# A minibinder against the antitoxin HigA-1

The binder covers a largely hydrophobic patch formed by helices of HigA-1, an antitoxin from Rhodospirillaceae, along with the polar loops around it. All structures and outcomes here are computed, and none has been confirmed by experiment.

Target sequence: MYKLNREPTHPGVILKEFFLEPNNISVLAFAAEAGLSRKHLSQIVNGHAGITPDTAVRIAAVIGNTAQFWMNGQTAYDLWHAEKRLAEGKPVRRNAFAIKRRDEAA

Starting binder, 77 residues: DEEEEDLIELARELAEALEQGNVEKVEEALKKYSGFGSEREKRYLEFFEEMLYWYKEQGELELALIDIERFLARRER

This is the structural model for those sequences.
Amino acid sequence: MYKLNREPTHPGVILKEFFLEPNNISVLAFAAEAGLSRKHLSQIVNGHAGITPDTAVRIAAVIGNTAQFWMNGQTAYDLWHAEKRLAEGKPVRRNAFAIKRRDEAA
Amino acid sequence: DEEEEDLIELARELAEALEQGNVEKVEEALKKYSGFGSEREKRYLEFFEEMLYWYKEQGELELALIDIERFLARRER
């Protein structure tokens, strides 16, 4: 499978651009169906708030896909930015304690 | 328009590959269409790549077919 090697799109932007807008679904209407406040959903689709597990379950139900899809998107976004911050800051040693696997004990 | 035609052909190739469970054909289709088209087509290619990757990571790549079929339904009419 092709590996993504770029900054991930915020999953809220994915929701807006590829699920809501193409189907002429407003933020207001979607929020009502998902049981989310319009303000909260607006923050999500503009990339200003993340998708939590509770929100992911609601979005997935209304869209008709899986909560895991939205959580995978959010996790990818968050990990990319966390790794970027780590790279820009104080180094952390990989495997600093040399933790061995069972099969590495000679 | 002609630019949408290439995106539709990509989606058809992806759908066929996913129906066959053929990951190699999925990768070939994405590569064949990479670097092509308008800004809109490039955005959709990025979406298809991310969507396919996210379903693959959950071990349910076949679910991507649903999203691709929804895309085709809007554009083949």

The binder's third helix lies across the target's Ile14, Phe18, Phe19 and Phe69, between Arg6 and Thr9 on one side and Thr66 on the other. Substitutions are always in the binder, and three-letter names refer to the target unless marked otherwise.

## The central helix and its neighbours

Trial 1 changes leucine 30 to glutamate, phenylalanine 47 to methionine, glutamate 50 to phenylalanine and glutamine 58 to arginine. The complex is predicted to form far less readily, with no reliable pose. An aromatic contact with the patch and hydrogen-bonding groups facing Thr9 and Thr66 are replaced together, so no single cause stands out.

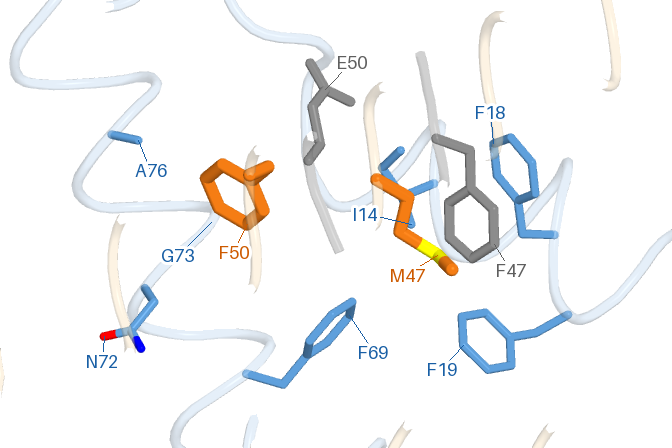
Glutamate 50 to phenylalanine and phenylalanine 47 to methionine near Ile14, Phe18 and Phe69, with old side chains gray, new ones orange and target residues blue. These views use one predicted model apiece and draw its polar contacts as dashes; some don't hold up in repeat predictions, and the text doesn't count them.

In trial 2, assuming the binder acquires glutamate 50 to aspartate, the modelled complex is far more stable. Aspartate keeps the hydrogen bonds to Thr9 and its backbone, and trades packing on Leu4 for a salt bridge with Arg6. The shorter acid may let the helix settle better: binder Phe47 leaves Phe19 for Thr9 and Glu17. This becomes the best design so far.

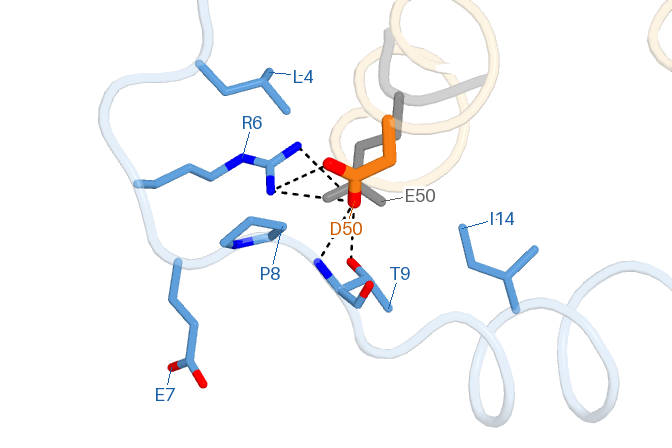
Glutamate 50 to aspartate beside Leu4, Arg6 and Thr9.

Trial 3, glutamate 27 to aspartate with phenylalanine 71 to leucine, is predicted to hurt binding greatly. Position 27 loses Met1, position 71 moves from Phe18 to Phe19, Phe69 and Trp70, and the binder shifts, apparently into a poorer fit.

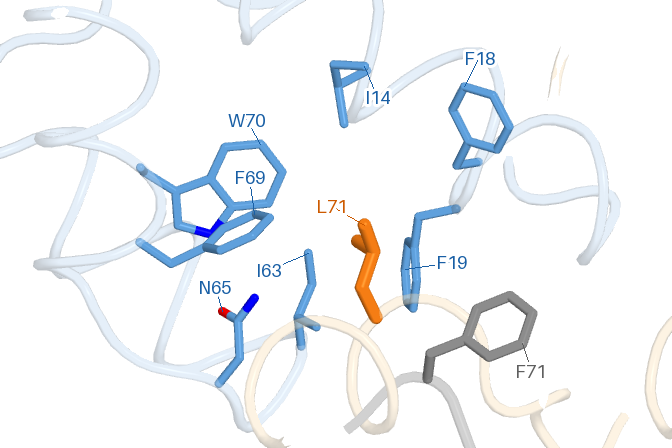
Phenylalanine 71 to leucine near Phe18, Phe19 and Trp70, with the old binder laid onto the new pose.

## The target's N-terminal loop

Trial 4 changes tyrosine 53 to valine, and one would expect binding about as tight as for the best design so far. Tyrosine only grazes Tyr2, while valine rests against Leu4. That small hydrophobic contact seems to add little, and valine is not kept.

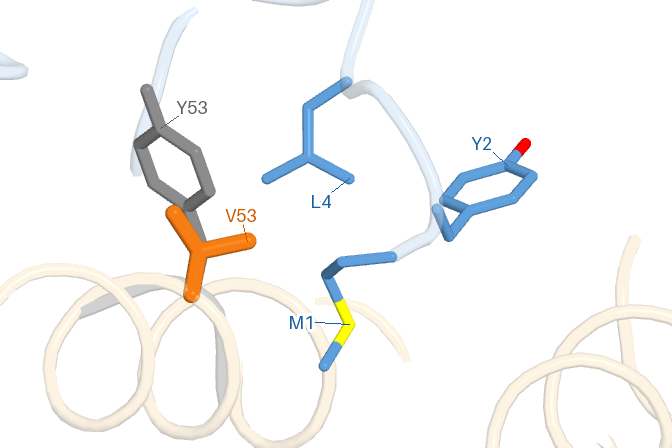
Tyrosine 53 to valine beside Tyr2 and Leu4.

Trial 5, tyrosine 53 to arginine with glutamate 57 to alanine, is a predicted improvement. Arginine meets Leu4 as valine does, but also hydrogen bonds to the backbone of Tyr2, which may be the useful difference. Position 57 stays marginal to Asn72, though its share cannot be separated. Both substitutions carry forward.

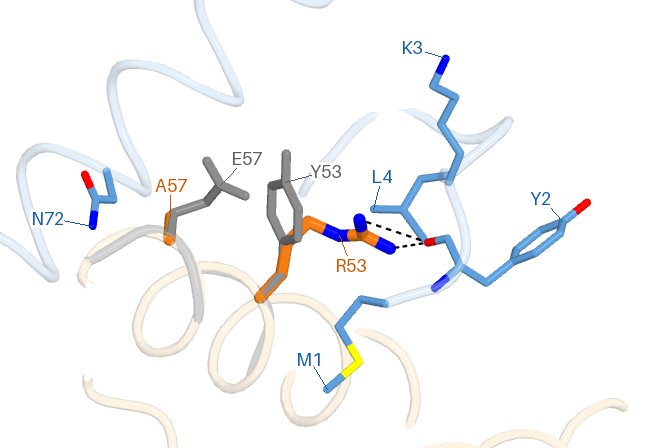
Tyrosine 53 to arginine and glutamate 57 to alanine, with Tyr2, Leu4 and Asn72.

Trial 6 combines valine 26 to isoleucine with glutamate 46, aspartate 50 and methionine 51 each to lysine. The variant is expected to bind far less tightly, and has no dependable pose. Positive charges replace the acids paired with Arg6 and the methionine on the hydrophobic patch, and either could be disruptive.

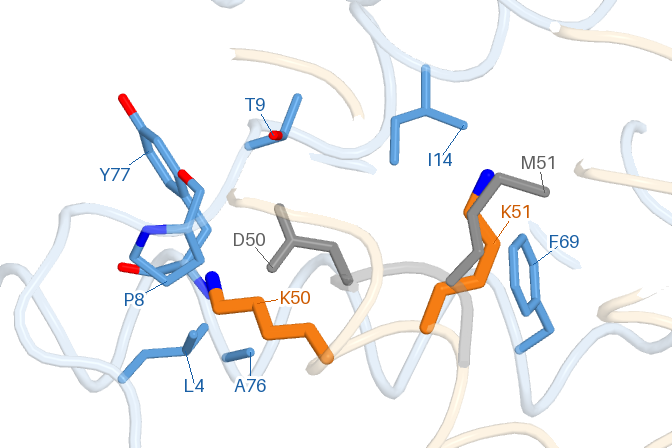
Aspartate 50 and methionine 51 to lysine near Thr9, Ile14 and Phe69, with the variant laid onto the earlier design's pose.

## The rim of the hydrophobic patch

Trial 7 changes arginine 12 to lysine, leucine 52 to tyrosine, glutamine 58 to aspartate and glutamate 60 to lysine. The complex is predicted to form more readily. Positions 12 and 52 make no lasting target contact, and 60 only brushes Thr66. Aspartate retains Thr66 and Gln68 but loses hydrogen bonds to Asn72 and the Phe69 backbone. Elsewhere, binder Glu27 and Glu49 gain packing on Tyr2, and binder Tyr55 on Asn65. The benefit may be indirect, and all four carry forward.

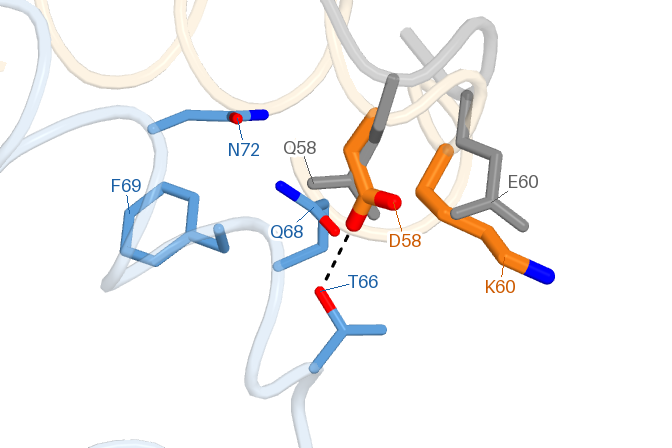
Glutamine 58 to aspartate and glutamate 60 to lysine near Thr66, Gln68 and Asn72.

In trial 8, with arginine 43 to methionine, tryptophan 54 to methionine, tyrosine 55 to tryptophan and aspartate 58 to serine, the modelled complex is far less stable. The salt bridge to Glu17, packing on Pro11, and hydrogen bonds to Asn65 and Thr66 all disappear, and any of these losses could contribute.

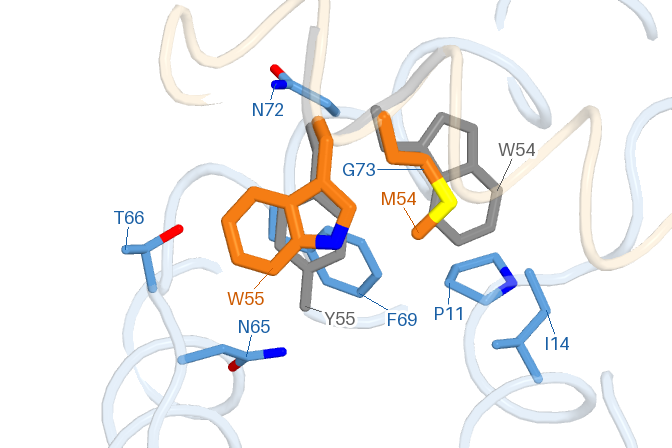
Tryptophan 54 to methionine and tyrosine 55 to tryptophan, with Pro11, Asn65 and Phe69.

Trial 9, tyrosine 44 to threonine with glutamate 46 to aspartate, is predicted to be neutral for binding. Threonine gives up Phe18 and the Glu17 backbone, while aspartate adds a salt bridge to Arg6. The effects may cancel, and neither substitution is kept.

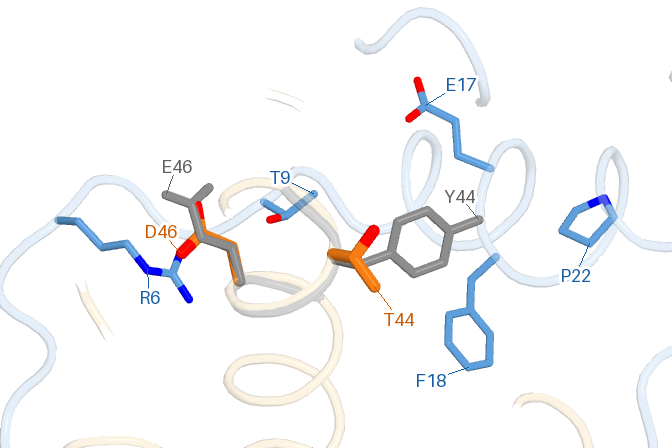
Glutamate 46 to aspartate and tyrosine 44 to threonine, with Arg6, Glu17 and Phe18.

## The core and the adjoining polar contacts

Trial 10 changes glutamate 27, phenylalanine 48 and glutamate 49 each to leucine, and methionine 51 to phenylalanine. One would expect much weaker binding, and no credible pose emerges. Leucine cannot reproduce the polar bonds from position 49 to Tyr2 and Arg6, and a rigid ring may fit the patch less well than flexible methionine.

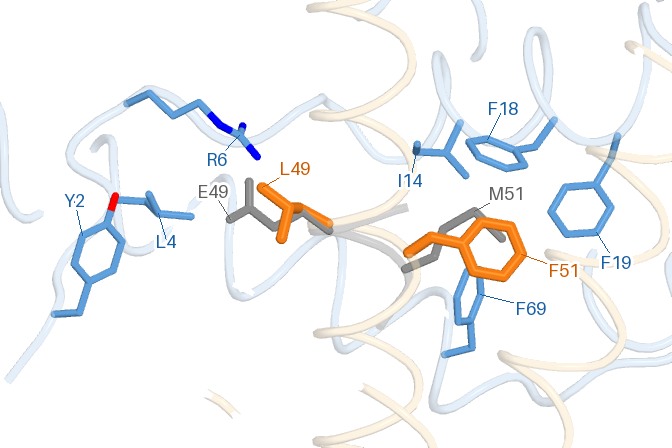
Methionine 51 to phenylalanine and glutamate 49 to leucine, with Tyr2, Arg6, Ile14 and Phe69.

Trial 11, phenylalanine 47 to leucine with aspartate 50 to asparagine, is a large predicted setback. Leucine holds Ile14 and Phe18 but no longer reaches Thr9, Val13 or Glu17. Uncharged asparagine still bonds to Thr9, but loses its backbone and the Arg6 salt bridge. Ring size, charge or both may matter.

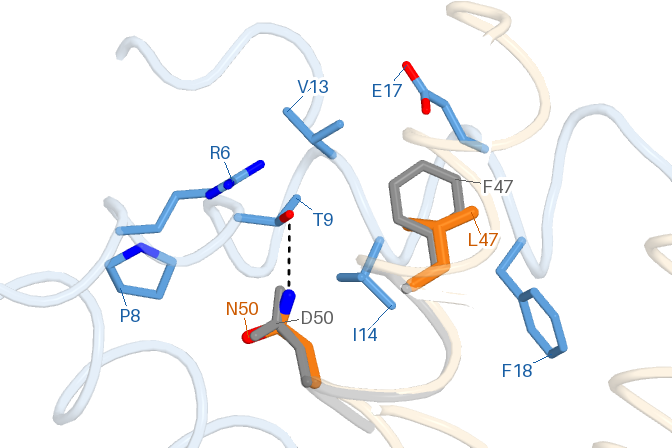
Phenylalanine 47 to leucine and aspartate 50 to asparagine, with Arg6, Thr9, Val13 and Phe18.

Trial 12 takes glutamate 49 to proline alone, and the variant is expected to bind far less tightly. Proline still touches Tyr2 but loses the hydrogen bond to it, along with Leu4 and Arg6. Lacking a backbone amide hydrogen, it may also distort the helix.

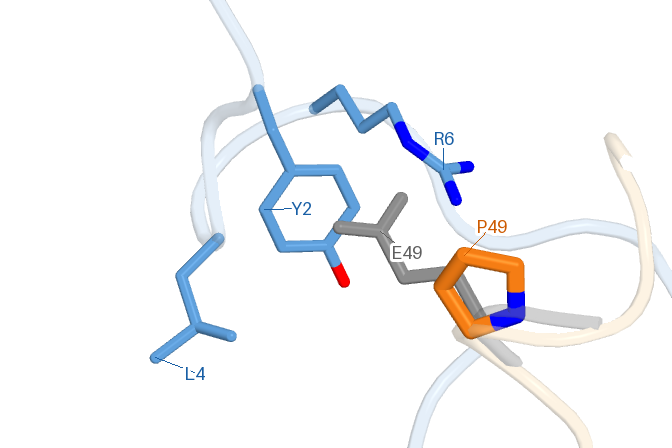
Glutamate 49 to proline beside Tyr2, Leu4 and Arg6.

In trial 13, upon changing tyrosine 55 to phenylalanine, the complex is predicted to form far less readily. The ring stays against Phe69, but the hydrogen bond and packing with Asn65 vanish, and binder Leu63 also loses Asn65. Only a hydroxyl is removed, suggesting that it anchors this edge.

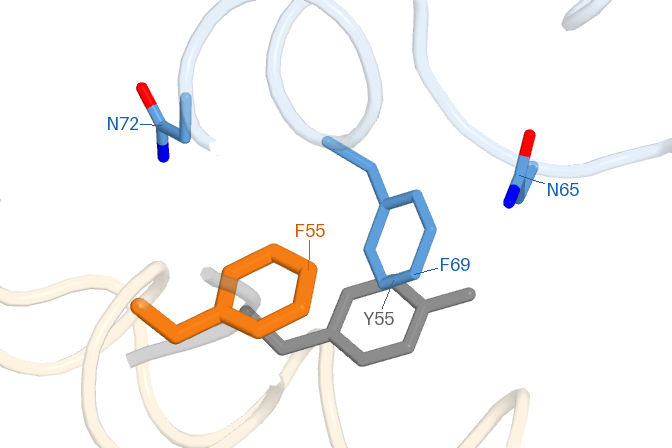
Tyrosine 55 to phenylalanine beside Asn65 and Phe69.

In trial 14, with lysine 31 to tryptophan, arginine 43 to tyrosine, methionine 51 to asparagine and tryptophan 54 to methionine, the modelled complex is much less stable. Contacts with Tyr2 and Pro11 are lost, and the Glu17 salt bridge gives way to a hydrogen bond and packing. Short, polar asparagine scarcely reaches Phe69 and abandons Ile14, Phe18 and Phe19, a plausible part of the cost.

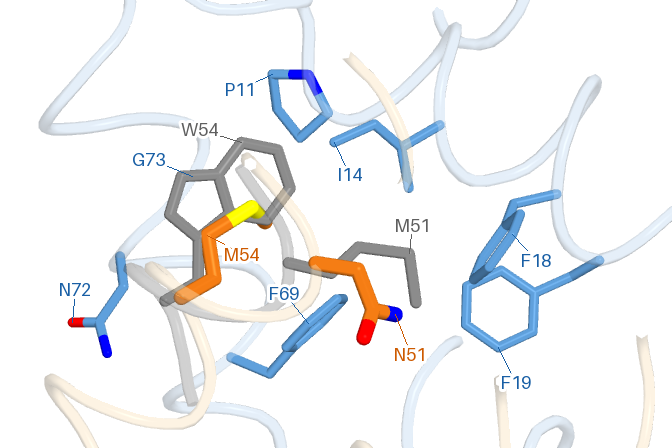
Tryptophan 54 to methionine and methionine 51 to asparagine, with Pro11, Ile14, Phe18 and Phe69.

## The binder's fourth helix and the flanks

Trial 15, tyrosine 44 to threonine with arginine 74 to phenylalanine, is predicted to hurt binding greatly. The new side chains still meet Phe18 and Pro22 respectively, but the hydrogen bond to the Glu17 backbone goes, the pose shifts, and binder Phe47 loses Thr9 and Glu17. Since threonine is tolerated in trial 9, its effect seems to depend on context.

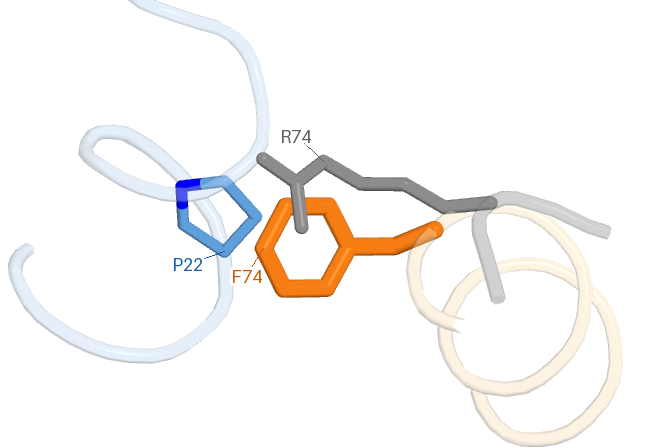
Arginine 74 to phenylalanine beside Pro22.

Trial 16 changes lysine 60 to asparagine and leucine 63 to phenylalanine, and one would expect weaker binding. Position 60 remains marginal, while phenylalanine adds Thr66 to its contact with Asn65. The extra bulk may nudge the binder, whose Tyr44 and Phe47 both lose contacts with Glu17.

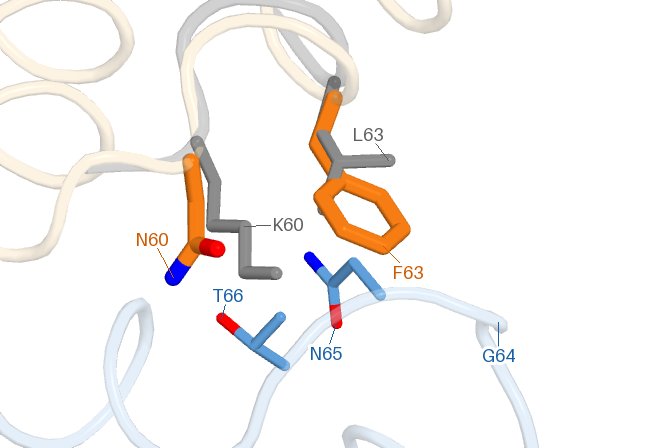
Leucine 63 to phenylalanine and lysine 60 to asparagine near Asn65 and Thr66.

Trial 17, glutamate 46 to aspartate with arginine 74 to phenylalanine, is a neutral change in the prediction and is not kept. Aspartate again pairs with Arg6, while position 74 leaves Pro22. Both neutral pairs involving this aspartate fit the idea that it offsets losses elsewhere, but it is never tested alone.

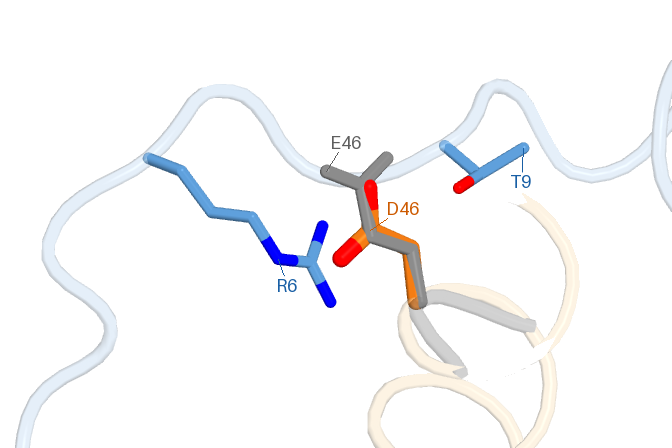
Glutamate 46 to aspartate beside Arg6 and Thr9.

Trial 18 combines phenylalanine 47 to tyrosine, glutamate 49 to isoleucine, tryptophan 54 to serine and arginine 74 to valine. The variant is expected to bind less tightly, in a different pose. Tyrosine occupies much of tryptophan's former site on Pro11, Ile14, Phe69 and Gly73, and valine moves to Phe19 and Asn23. This apparently does not make up for position 49 leaving the target and serine barely reaching Asn72.

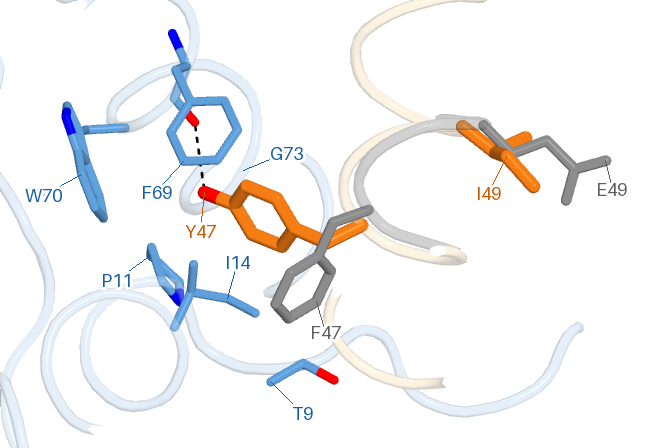
Phenylalanine 47 to tyrosine and glutamate 49 to isoleucine, with Pro11, Ile14 and Phe69, and the old binder laid onto the new pose.

## The interface as a whole

The best design overall is that of trial 7, which retains the substitutions from trials 2 and 5. It is predicted to bind far better than the start, with a confidently modelled interface.

Final sequence: DEEEEDLIELAKELAEALEQGNVEKVEEALKKYSGFGSEREKRYLEFFEDMYRWYKADGKLELALIDIERFLARRER

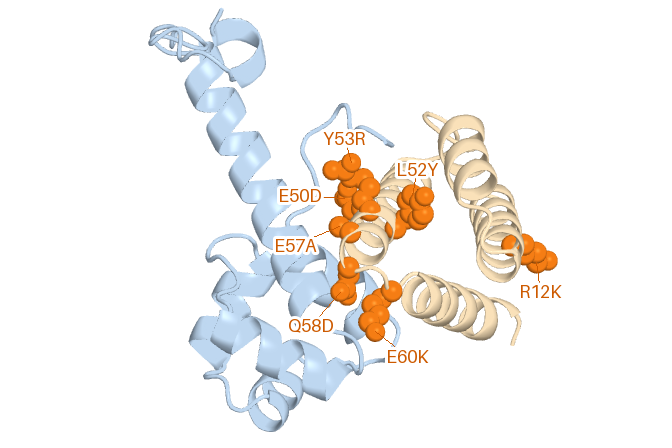
The final complex, with the target pale blue, the binder pale orange and side chains that differ from the start as orange spheres.

The predictions favor a hydrophobic centre, with binder Phe47, Met51 and Trp54 covering the patch around the target's Ile14, Phe18 and Phe69, though these positions are only varied alongside others. Around it they favor well-placed polar groups. The clearest cases are a short acid at binder position 50, facing Arg6 and Thr9, and a tyrosine at 55, bonding to Asn65. Binder Glu49 and Arg53 hold the target's N-terminal loop, Arg43 pairs with the target's Glu17, and Asp58 bonds to its Thr66.

The predictions argue against proline at 49 and losing the hydroxyl at 55. Less directly, they disfavor removing the acid at 50, placing positive charge near Arg6, and putting smaller or polar side chains in the hydrophobic centre.